# Fitting a helical minibinder to a Caulobacter MarR-type protein

The starting design is a 67-residue minibinder with two helices, set against an HTH MarR-type domain-containing protein from Caulobacter.

Target sequence: MLERQYLDLGTDYLLQTVALLGRLFDGDVSRGLVYLTALKASSLALSKVHLPAEGELDGDDPRRPVSLSSIARALSMPVETTRRQVVRLEQDGLVDRTANGGVKVRFATLDCQELTEALAANRLNVQKLGSAVQCLLADTVSRRKSA

Starting design: MSEEIKKELEESKKKIDEGFEIEDELKKRVESGDEDEGEVKIYLLLLFFEINFYAFYYFYFALLLSQ

The two are predicted to dock like this:
Amino acid sequence: MLERQYLDLGTDYLLQTVALLGRLFDGDVSRGLVYLTALKASSLALSKVHLPAEGELDGDDPRRPVSLSSIARALSMPVETTRRQVVRLEQDGLVDRTANGGVKVRFATLDCQELTEALAANRLNVQKLGSAVQCLLADTVSRRKSA
Amino acid sequence: MSEEIKKELEESKKKIDEGFEIEDELKKRVESGDEDEGEVKIYLLLLFFEINFYAFYYFYFALLLSQ
């Protein structure tokens, strides 16, 4: 059935996207989720990406620290599990802890090669989804004419 | 309703394509190794999330059209 084809397609896409996230965080998907949750909660620009002008990144950082409890709540994770992932992110240089225990995202220390490869793989994954969707939409039109 | 869904489908595709254009620009700044590459990497990660969000929307609206 066509509905099953859409379900399989969507499931495959989601699993591939999660796998890419794991690759960026040494196979640890939950660490990746903690990092992205902190980044999203501290950022104002998630709905539109704005290219920073050279030098805009040198001033005081307006991003606010994010509490461990809010990250844990957003992910439905135990607070102690979340704390351990934050410790690992801090060791990797991806977050800092404030005096109040808040989490601030800092410059990504991810290897440039690995980041570029993950982004290229994501582009192929998204393009594969788009091509498959177009094929399924064409099948929908064809099935209606034959019925 | 079908025209509204078609409009959303095309808008999602446009957002994906725009996202990849921005991604290409940011990747050039990271690969050049300039002083701000760390913050550009953060924007690349945010863009990754946004592109995949619109990709899911594109799939979702296509699914709605198929019914």
């Amino acid at each position: 059935m066509l509905e099953r084809q859409y379900l399989d397609l969507g499931t495959d896409y989601l699993l591939q996207t999660v796998a890419l996230l794991g690759r960026l965080f040494d196979g640890d998907v939950s660490r990746g989720l903690v990092y992205l949750t902190a980044l999203k909660a501290s950022s104002l620009a998630l709905s539109k990406v704005h290219l920073p002008a050279e030098g805009e990144l040198d001033g005081d950082d307006p991003r606010r620290p994010v509490s461990l409890s809010s990250i844990a709540r957003a992910l439905s994770m135990p607070v102690e599990t979340t704390r351990r992932q934050v410790v690992r992110l801090e060791q990797d240089g991806l977050v800092d802890r404030t005096a109040n225990g808040g989490v601030k995202v800092r410059f990504a220390t991810l290897d440039c090669q690995e980041l570029t490869e993950a982004l290229a793989a994501n582009r192929l994954n998204v393009q594969k989804l788009g091509s498959a969707v177009q094929c399924l939409l064409a099948d929908t039109v064809s099935r209606r004419k034959s019925a | 309703m079908s025209e509204e869904i078609k409009k959303e489908l095309e808008e999602s595709k446009k957002k994906i394509d725009e996202g990849f254009e921005i991604e290409d620009e940011l990747k050039k700044r990271v690969e050049s190794g300039d002083e701000d590459e760390g913050e550009v990497k953060i924007y690349l990660l945010l863009l990754f999330f946004e592109i995949n969000f619109y990709a899911f929307y594109y799939f979702y609206f296509a699914l709605l059209l198929s019914q």

The binder's second helix makes most of the contact, laying largely hydrophobic side chains along the target's Leu39, Leu119, Tyr13 and Tyr6. Its first helix adds salt bridges from Glu23 and Asp24 to the target's Arg123.

All structures and binding outcomes here are computed, and none has been measured. Each round changes the reference, the best binder so far, and only a higher-ranking design replaces it.

## Round 1: What does Ile22Val + Glu23Met + Glu25Phe + Glu50Tyr do?

Prediction: The design ranks far lower. Binder positions 22 and 25 previously touched the target's Leu51, and Glu23 paired with its Arg123. The model cannot place the variant reliably, so the cause stays unclear.

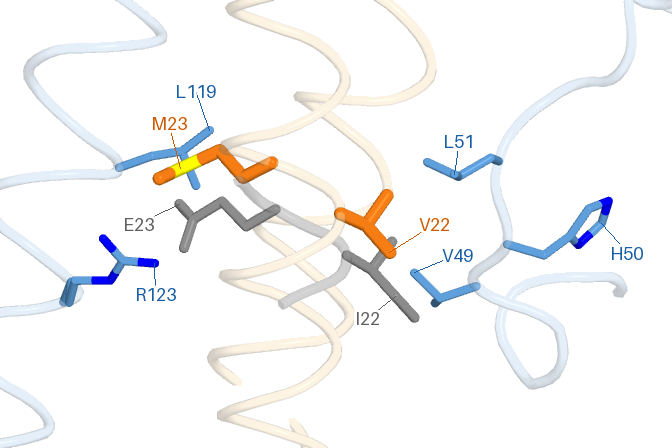
Glu23Met and Ile22Val near Leu51, Leu119 and Arg123, with old side chains gray, new ones orange and target residues blue. Each close-up shows one of several predicted models, with close polar atoms joined by dashes; the text goes by what most predictions agree on, which may be fewer bonds.

## Round 2: How does Leu44Ile + Glu50Thr + Phe59Met fare?

Prediction: Binding is less likely, by the model. Ile44 keeps the target's Leu119 but loses Leu115, while Met59 gives up Tyr6, Leu9 and Leu129 and picks up Val133. Position 50 was already peripheral. Thinner hydrophobic packing may explain the drop.

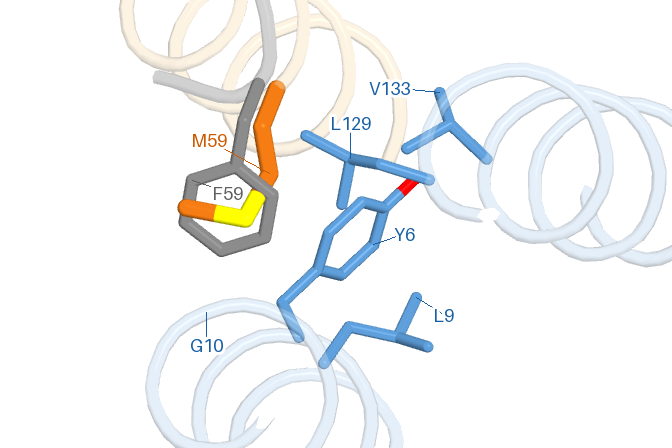
Phe59Met beside the target's Tyr6, Leu9, Gly10, Leu129 and Val133.

## Round 3: What about Val40Ile + Tyr43Ile + Glu50Val?

Prediction: The ranking holds about level. Tyr43 rested on the target's Pro52, and the other two residues only grazed the surface. None of the replacements makes lasting contact, suggesting these positions contribute little.

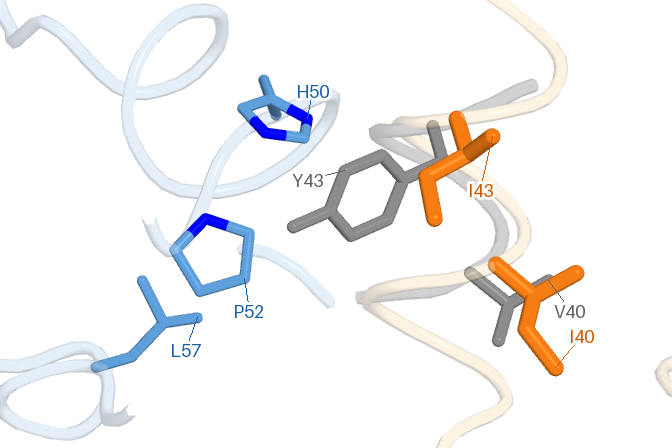
Tyr43Ile and Val40Ile near the target's His50, Pro52 and Leu57.

## Round 4: What happens with Ala62Gly?

Prediction: This design ranks higher and becomes the reference. Removing the methyl group gives up packing against the target's Leu137, which the binder's Leu9 now reaches. The backbone of binder Phe59 also gains a hydrogen bond to the target's Tyr6. Glycine usually destabilizes a helix, but here the extra room may let its neighbours settle better.

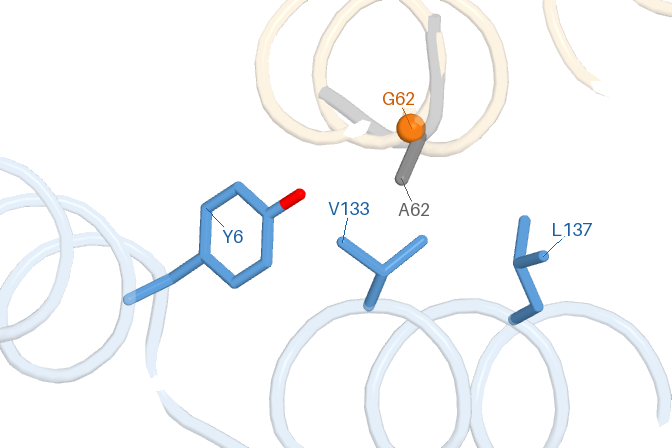
Ala62Gly beside the target's Tyr6, Val133 and Leu137.

## Round 5: Where does Leu9Glu + Phe20Leu + Lys41Ala + Phe59Met land?

Prediction: It falls far below the reference. Glu9 puts a charge by the target's hydrophobic Leu137, and Ala41 loses lysine's hydrogen bond to the target's Leu110 backbone. Leu20 and Met59 shed packing on target Val126 and Leu7, respectively. Any of these could contribute.

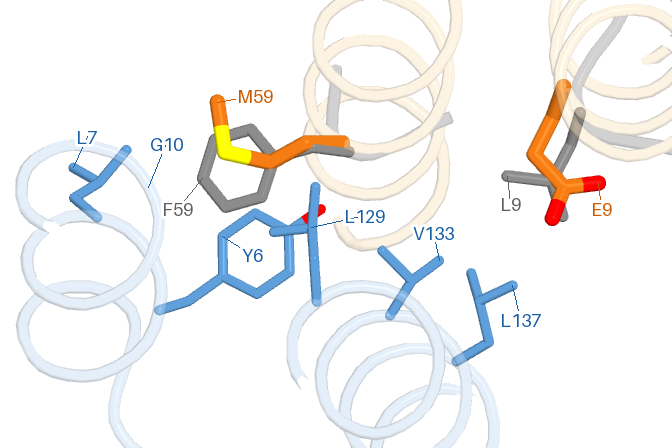
Phe59Met and Leu9Glu near the target's Tyr6, Leu129 and Leu137.

## Round 6: What comes of Phe20Leu + Glu23Asp + Phe49Leu + Ala55Ile?

Prediction: Binding is about as likely as before, by the model. Leu20 loses the target's Val126, and Asp23 keeps the Arg123 salt bridge but leaves Leu119. Meanwhile, Leu49 adds the target's Leu36, and Ile55 adds Tyr13 and Leu129. Gains and losses may cancel.

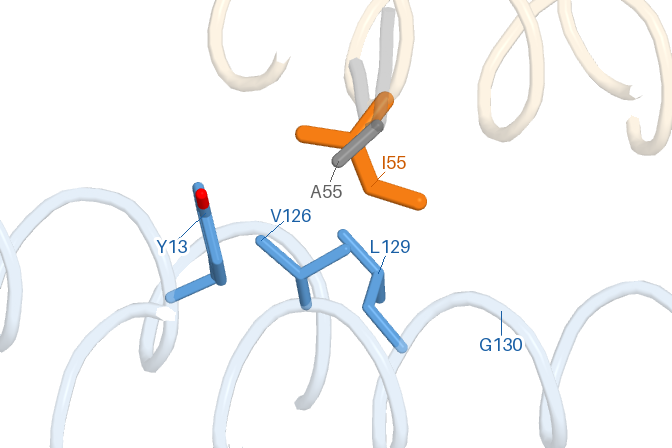
Ala55Ile among the target's Tyr13, Val126, Leu129 and Gly130.

## Round 7: How does Leu9Phe + Phe20Leu + Glu39Asp compare?

Prediction: It ranks lower. Phe9 gains the target's Val133, but Leu20 again loses Val126. The shorter Asp39 no longer reaches the target's Phe107 and sits near its Asp58, where the negative charges may repel.

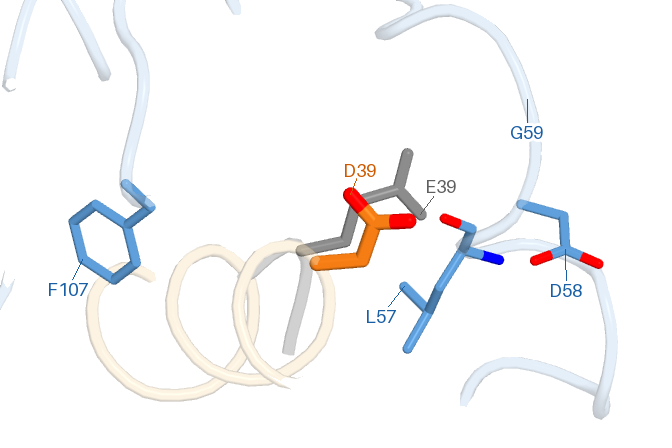
Glu39Asp near the target's Leu57, Asp58 and Phe107.

## Round 8: What follows from Lys27Val + Asp36Asn + Glu39Gln?

Prediction: The ranking hardly moves. Val27 removes a positive charge near the target's Arg123 and shifts its packing from Leu119 to Thr116. Asn36 replaces repulsion from the target's Asp58 with a hydrogen bond, and Gln39 packs as glutamate did. The tidier electrostatics bring no evident benefit.

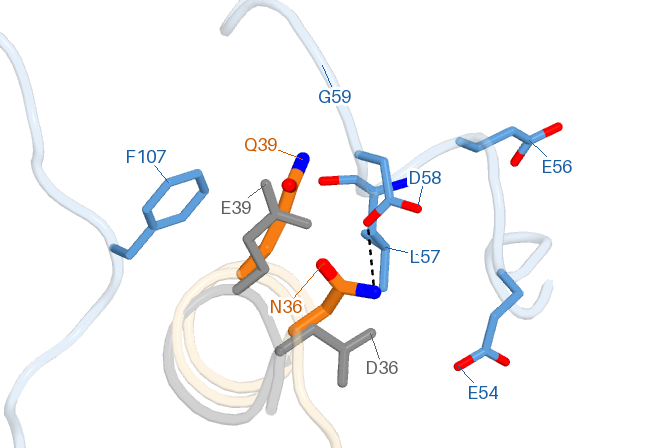
Glu39Gln and Asp36Asn near the target's Leu57, Asp58 and Phe107.

## Round 9: What does Tyr43Phe do?

Prediction: The design ranks about the same. In this reference Tyr43 lies against the target's Leu46 and Leu57, whereas phenylalanine only brushes Leu46. Both the hydroxyl and that packing appear dispensable.

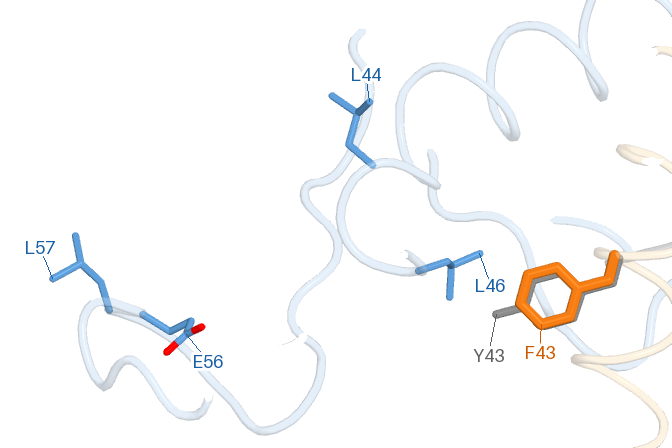
Tyr43Phe beside the target's Leu46 and Leu57.

## Round 10: How does Lys41His + Leu44Ile + Phe59Ser + Leu65Met fare?

Prediction: By the model, binding becomes far less likely. His41 loses the hydrogen bond to the target's Leu110 backbone, and Ile44 loses Leu115. Small, polar Ser59 leaves the target's Leu7 and Gly10, while position 65 loses its backbone bond to Arg144. With damage so widespread, no single change can be blamed.

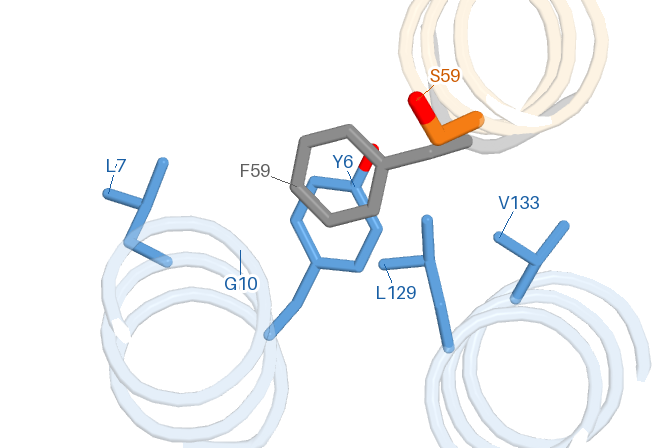
Phe59Ser near the target's Tyr6, Leu7, Gly10 and Leu129.

## Round 11: What about Met1Ser + Glu39Gln + Phe49Met + Leu63Met?

Prediction: It ranks higher, and all four changes carry forward. Position 1 stays off the interface, and Gln39 keeps its packing without the charge. Met49 moves from the target's Lys40 to Leu36, a natural partner for a flexible, greasy side chain. Met63 leaves the target's Glu3 but retains Tyr6, which gains hydrogen bonds from binder Gly62 and Ser66. The credit cannot be divided.

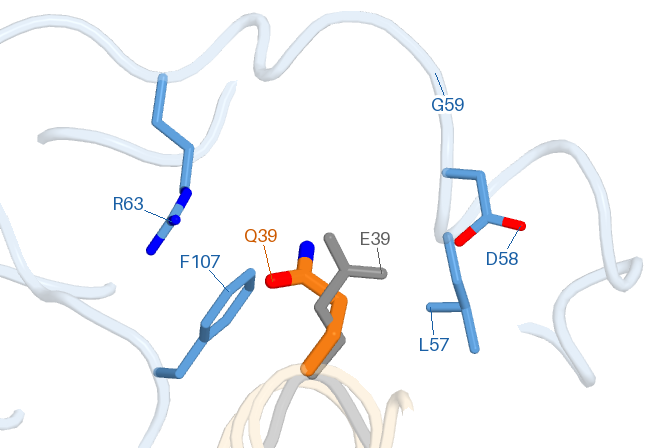
Glu39Gln near the target's Leu57, Arg63 and Phe107.

## Round 12: Where does Leu45Val + Ala55Phe + Gly62Ala land?

Prediction: This combination ranks lower. The shorter Val45 loses the target's Tyr35 and Leu110, though it gains Leu115. Phe55 spreads onto the target's Tyr13, Leu129 and Gly130, and Ala62 replaces a backbone bond to Tyr6 with packing. Restoring that methyl may contribute, given round 4.

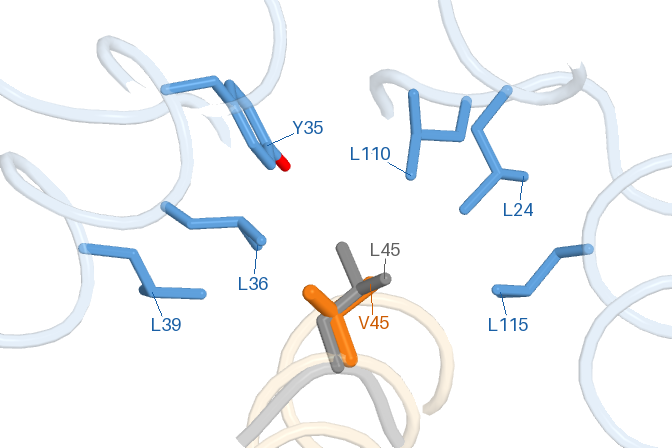
Leu45Val among the target's Tyr35, Leu39, Leu110 and Leu115.

## Round 13: What comes of Ile22Tyr + Leu45Trp + Leu47Val + Met63Val?

Prediction: The binder is less likely to bind, by the model. Trp45 keeps leucine's partners and also reaches the target's Leu24, Phe25, Leu36 and Leu115. The other changed positions keep their previous contact patterns. Tryptophan may crowd the pocket, but the contacts alone do not explain the decline.

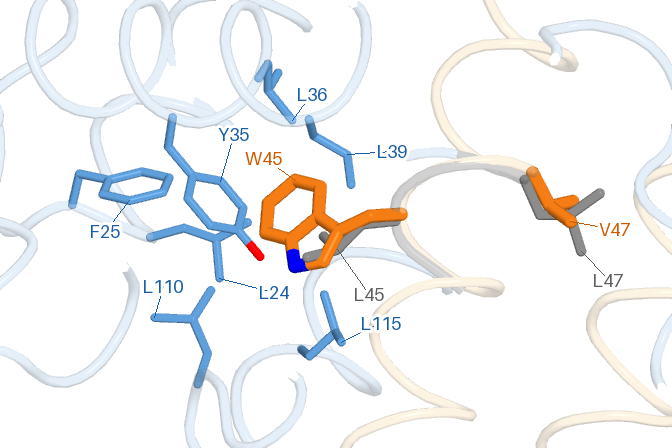
Leu45Trp and Leu47Val, with the target's Leu24, Phe25, Tyr35, Leu39 and Leu110.

## Round 14: What happens with Phe56Leu?

Prediction: The ranking is essentially unchanged. Leucine settles against the target's Tyr13, where phenylalanine had no consistent partner. An extra contact need not improve a design.

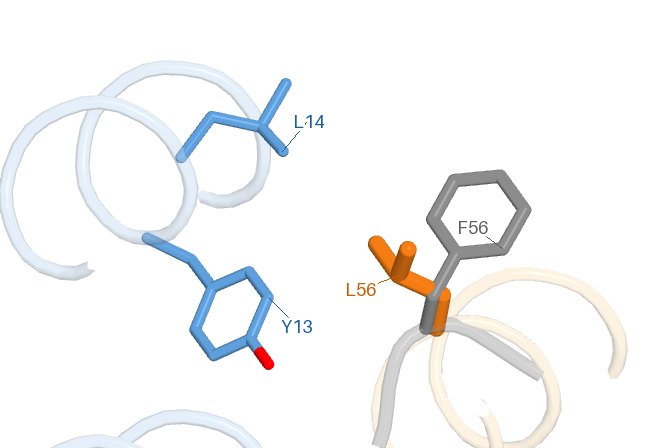
Phe56Leu beside the target's Tyr13 and Leu14.

## Round 15: How does Glu23Gln + Lys27Val + Ile42Asp compare?

Prediction: It comes out about even. Gln23 surrenders its salt bridge to the target's Arg123, while Val27 removes a like charge nearby. Asp42 trades packing on the target's Phe107 for a hydrogen bond to Tyr35 and a salt bridge to Arg63, suggesting this site accepts polar groups.

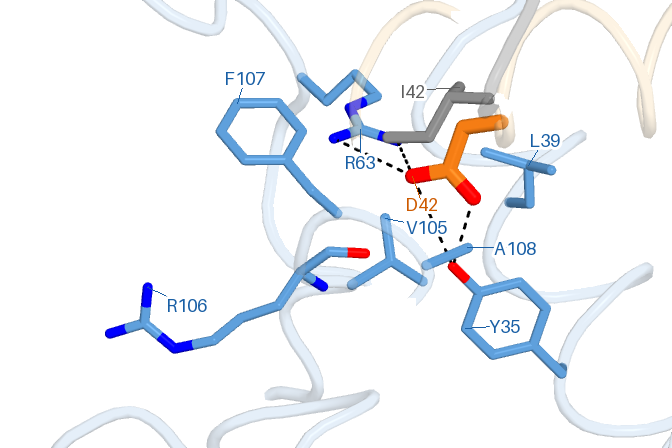
Ile42Asp near the target's Tyr35, Leu39, Arg63 and Phe107.

## Round 16: What follows from Asp24Gln + Asp36Phe + Gln39Phe?

Prediction: The rank stays much the same. Phe39 keeps the target's Leu57 and Phe107, while Phe36 drifts off Leu57. Binder positions 23 and 24 both lose their salt bridges to the target's Arg123, so those pairings look nonessential.

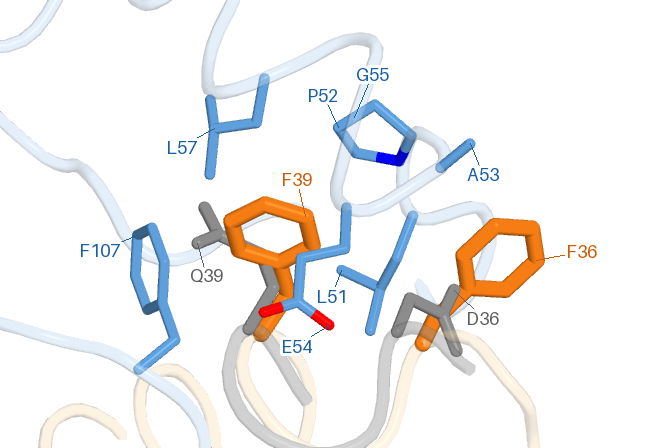
Gln39Phe and Asp36Phe near the target's Pro52, Leu57 and Phe107.

## Round 17: What does Ile22Lys + Ile42Asn + Phe59Ala do?

Prediction: Binding is neither more nor less likely, by the model. Lys22 still touches the target's Leu51, and Asn42 exchanges Phe107 packing for a hydrogen bond to Tyr35. Ala59 abandons most of phenylalanine's packing, keeping the target's Leu129. Either that loss is tolerated or another change offsets it.

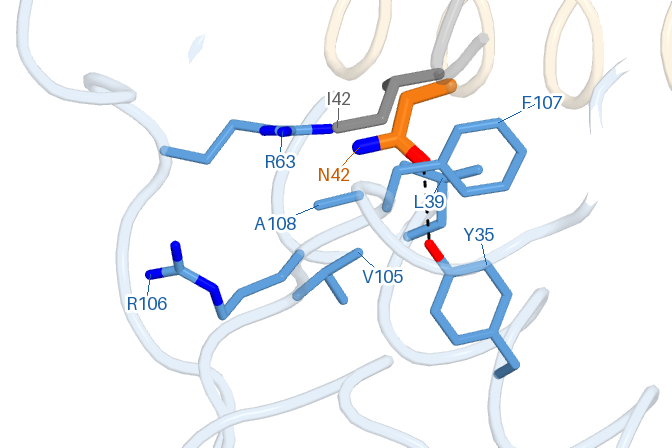
Ile42Asn near the target's Tyr35, Leu39 and Phe107.

## Round 18: How does Ile42Asn + Tyr43Glu + Phe59Met fare?

Prediction: The design ranks higher and takes over as reference. Asn42 leaves the target's Phe107 but hydrogen-bonds to Tyr35 and the Arg106 backbone. Glu43 lets go of the target's Pro52 and Leu57, and Met59 preserves phenylalanine's contacts. The asparagine's bonds may help, though no round isolates them. Met59 also appeared in lower-ranked designs, so context seems to matter.

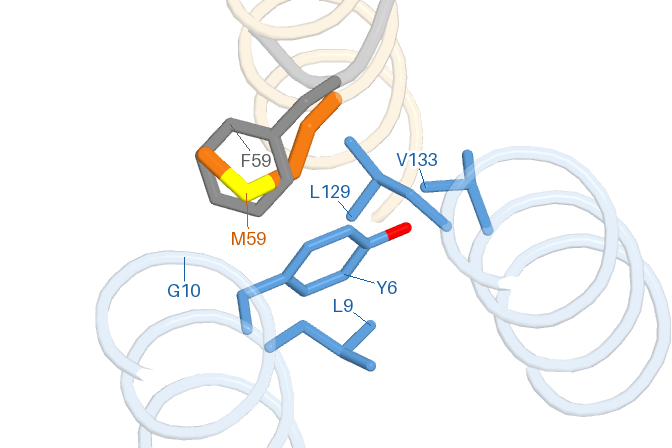
Phe59Met among the target's Tyr6, Leu9, Gly10, Leu129 and Val133.

## Round 19: What about Phe20Leu + Glu31Val + Asn42Ser?

Prediction: It ranks lower. Ser42 finds the target's Phe107 and Ala108 backbone but loses the bonds to Tyr35 and Arg106, perhaps because it is too short. Leu20 again gives up the target's Val126, and position 31 remains marginal.

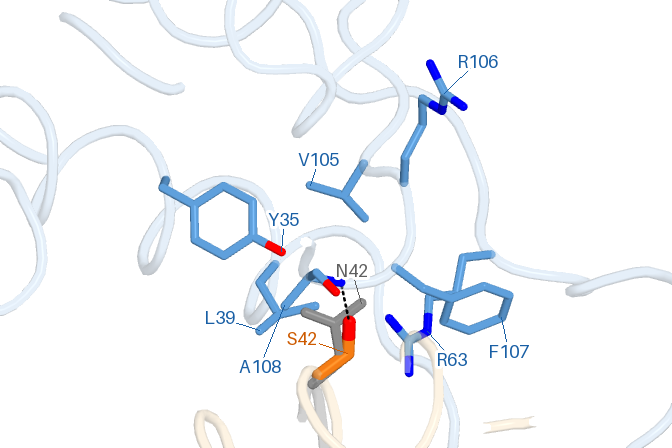
Asn42Ser near the target's Tyr35, Arg106, Phe107 and Ala108.

## What this target wants

The best design comes from round 18 and ranks far above the start, with a confidently modelled interface. It carries Met1Ser + Glu39Gln + Ile42Asn + Tyr43Glu + Phe49Met + Phe59Met + Ala62Gly + Leu63Met.

Final design: SSEEIKKELEESKKKIDEGFEIEDELKKRVESGDEDEGQVKNELLLLFMEINFYAFYYMYFGMLLSQ

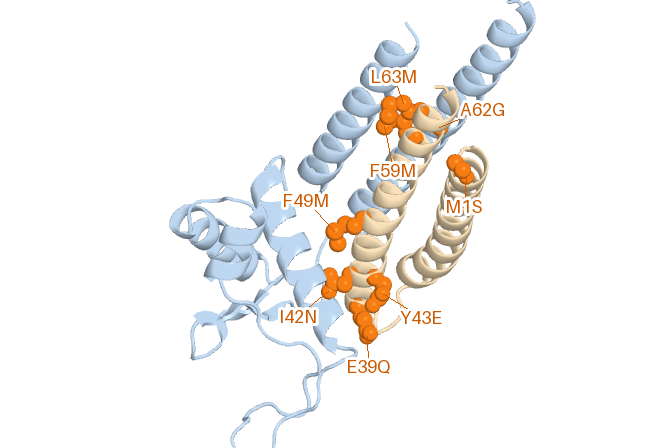
The final complex, with the target pale blue, the binder pale orange and side chains that differ from the start as orange spheres.

The predictions favor a hydrophobic face along the binder's second helix. Leu45, Leu46 and Met49 cover the target's Leu36 and Leu39 region, Leu44 and Phe48 meet its Leu119, and Met59 and Met63 lie against its Tyr6. Glycine at binder position 62 is the only improvement shown in isolation. From the first helix, Phe20 reaches the target's Val126, which leucine does not.

Among polar residues, the favored design uses Lys41 to bond to the target's Leu110 backbone and Asn42 to reach its Tyr35 and Arg106 backbone. Binder Asn52, never varied, bonds to the target's Tyr13 and Asn122. Position 43 and the salt bridges to the target's Arg123 seem forgiving.

The predictions caution against replacing binder Lys41 or Leu9, putting isoleucine at 44 or aspartate at 39, and making Leu45 smaller or much larger. Each was tried only alongside other changes, so these warnings remain inferences.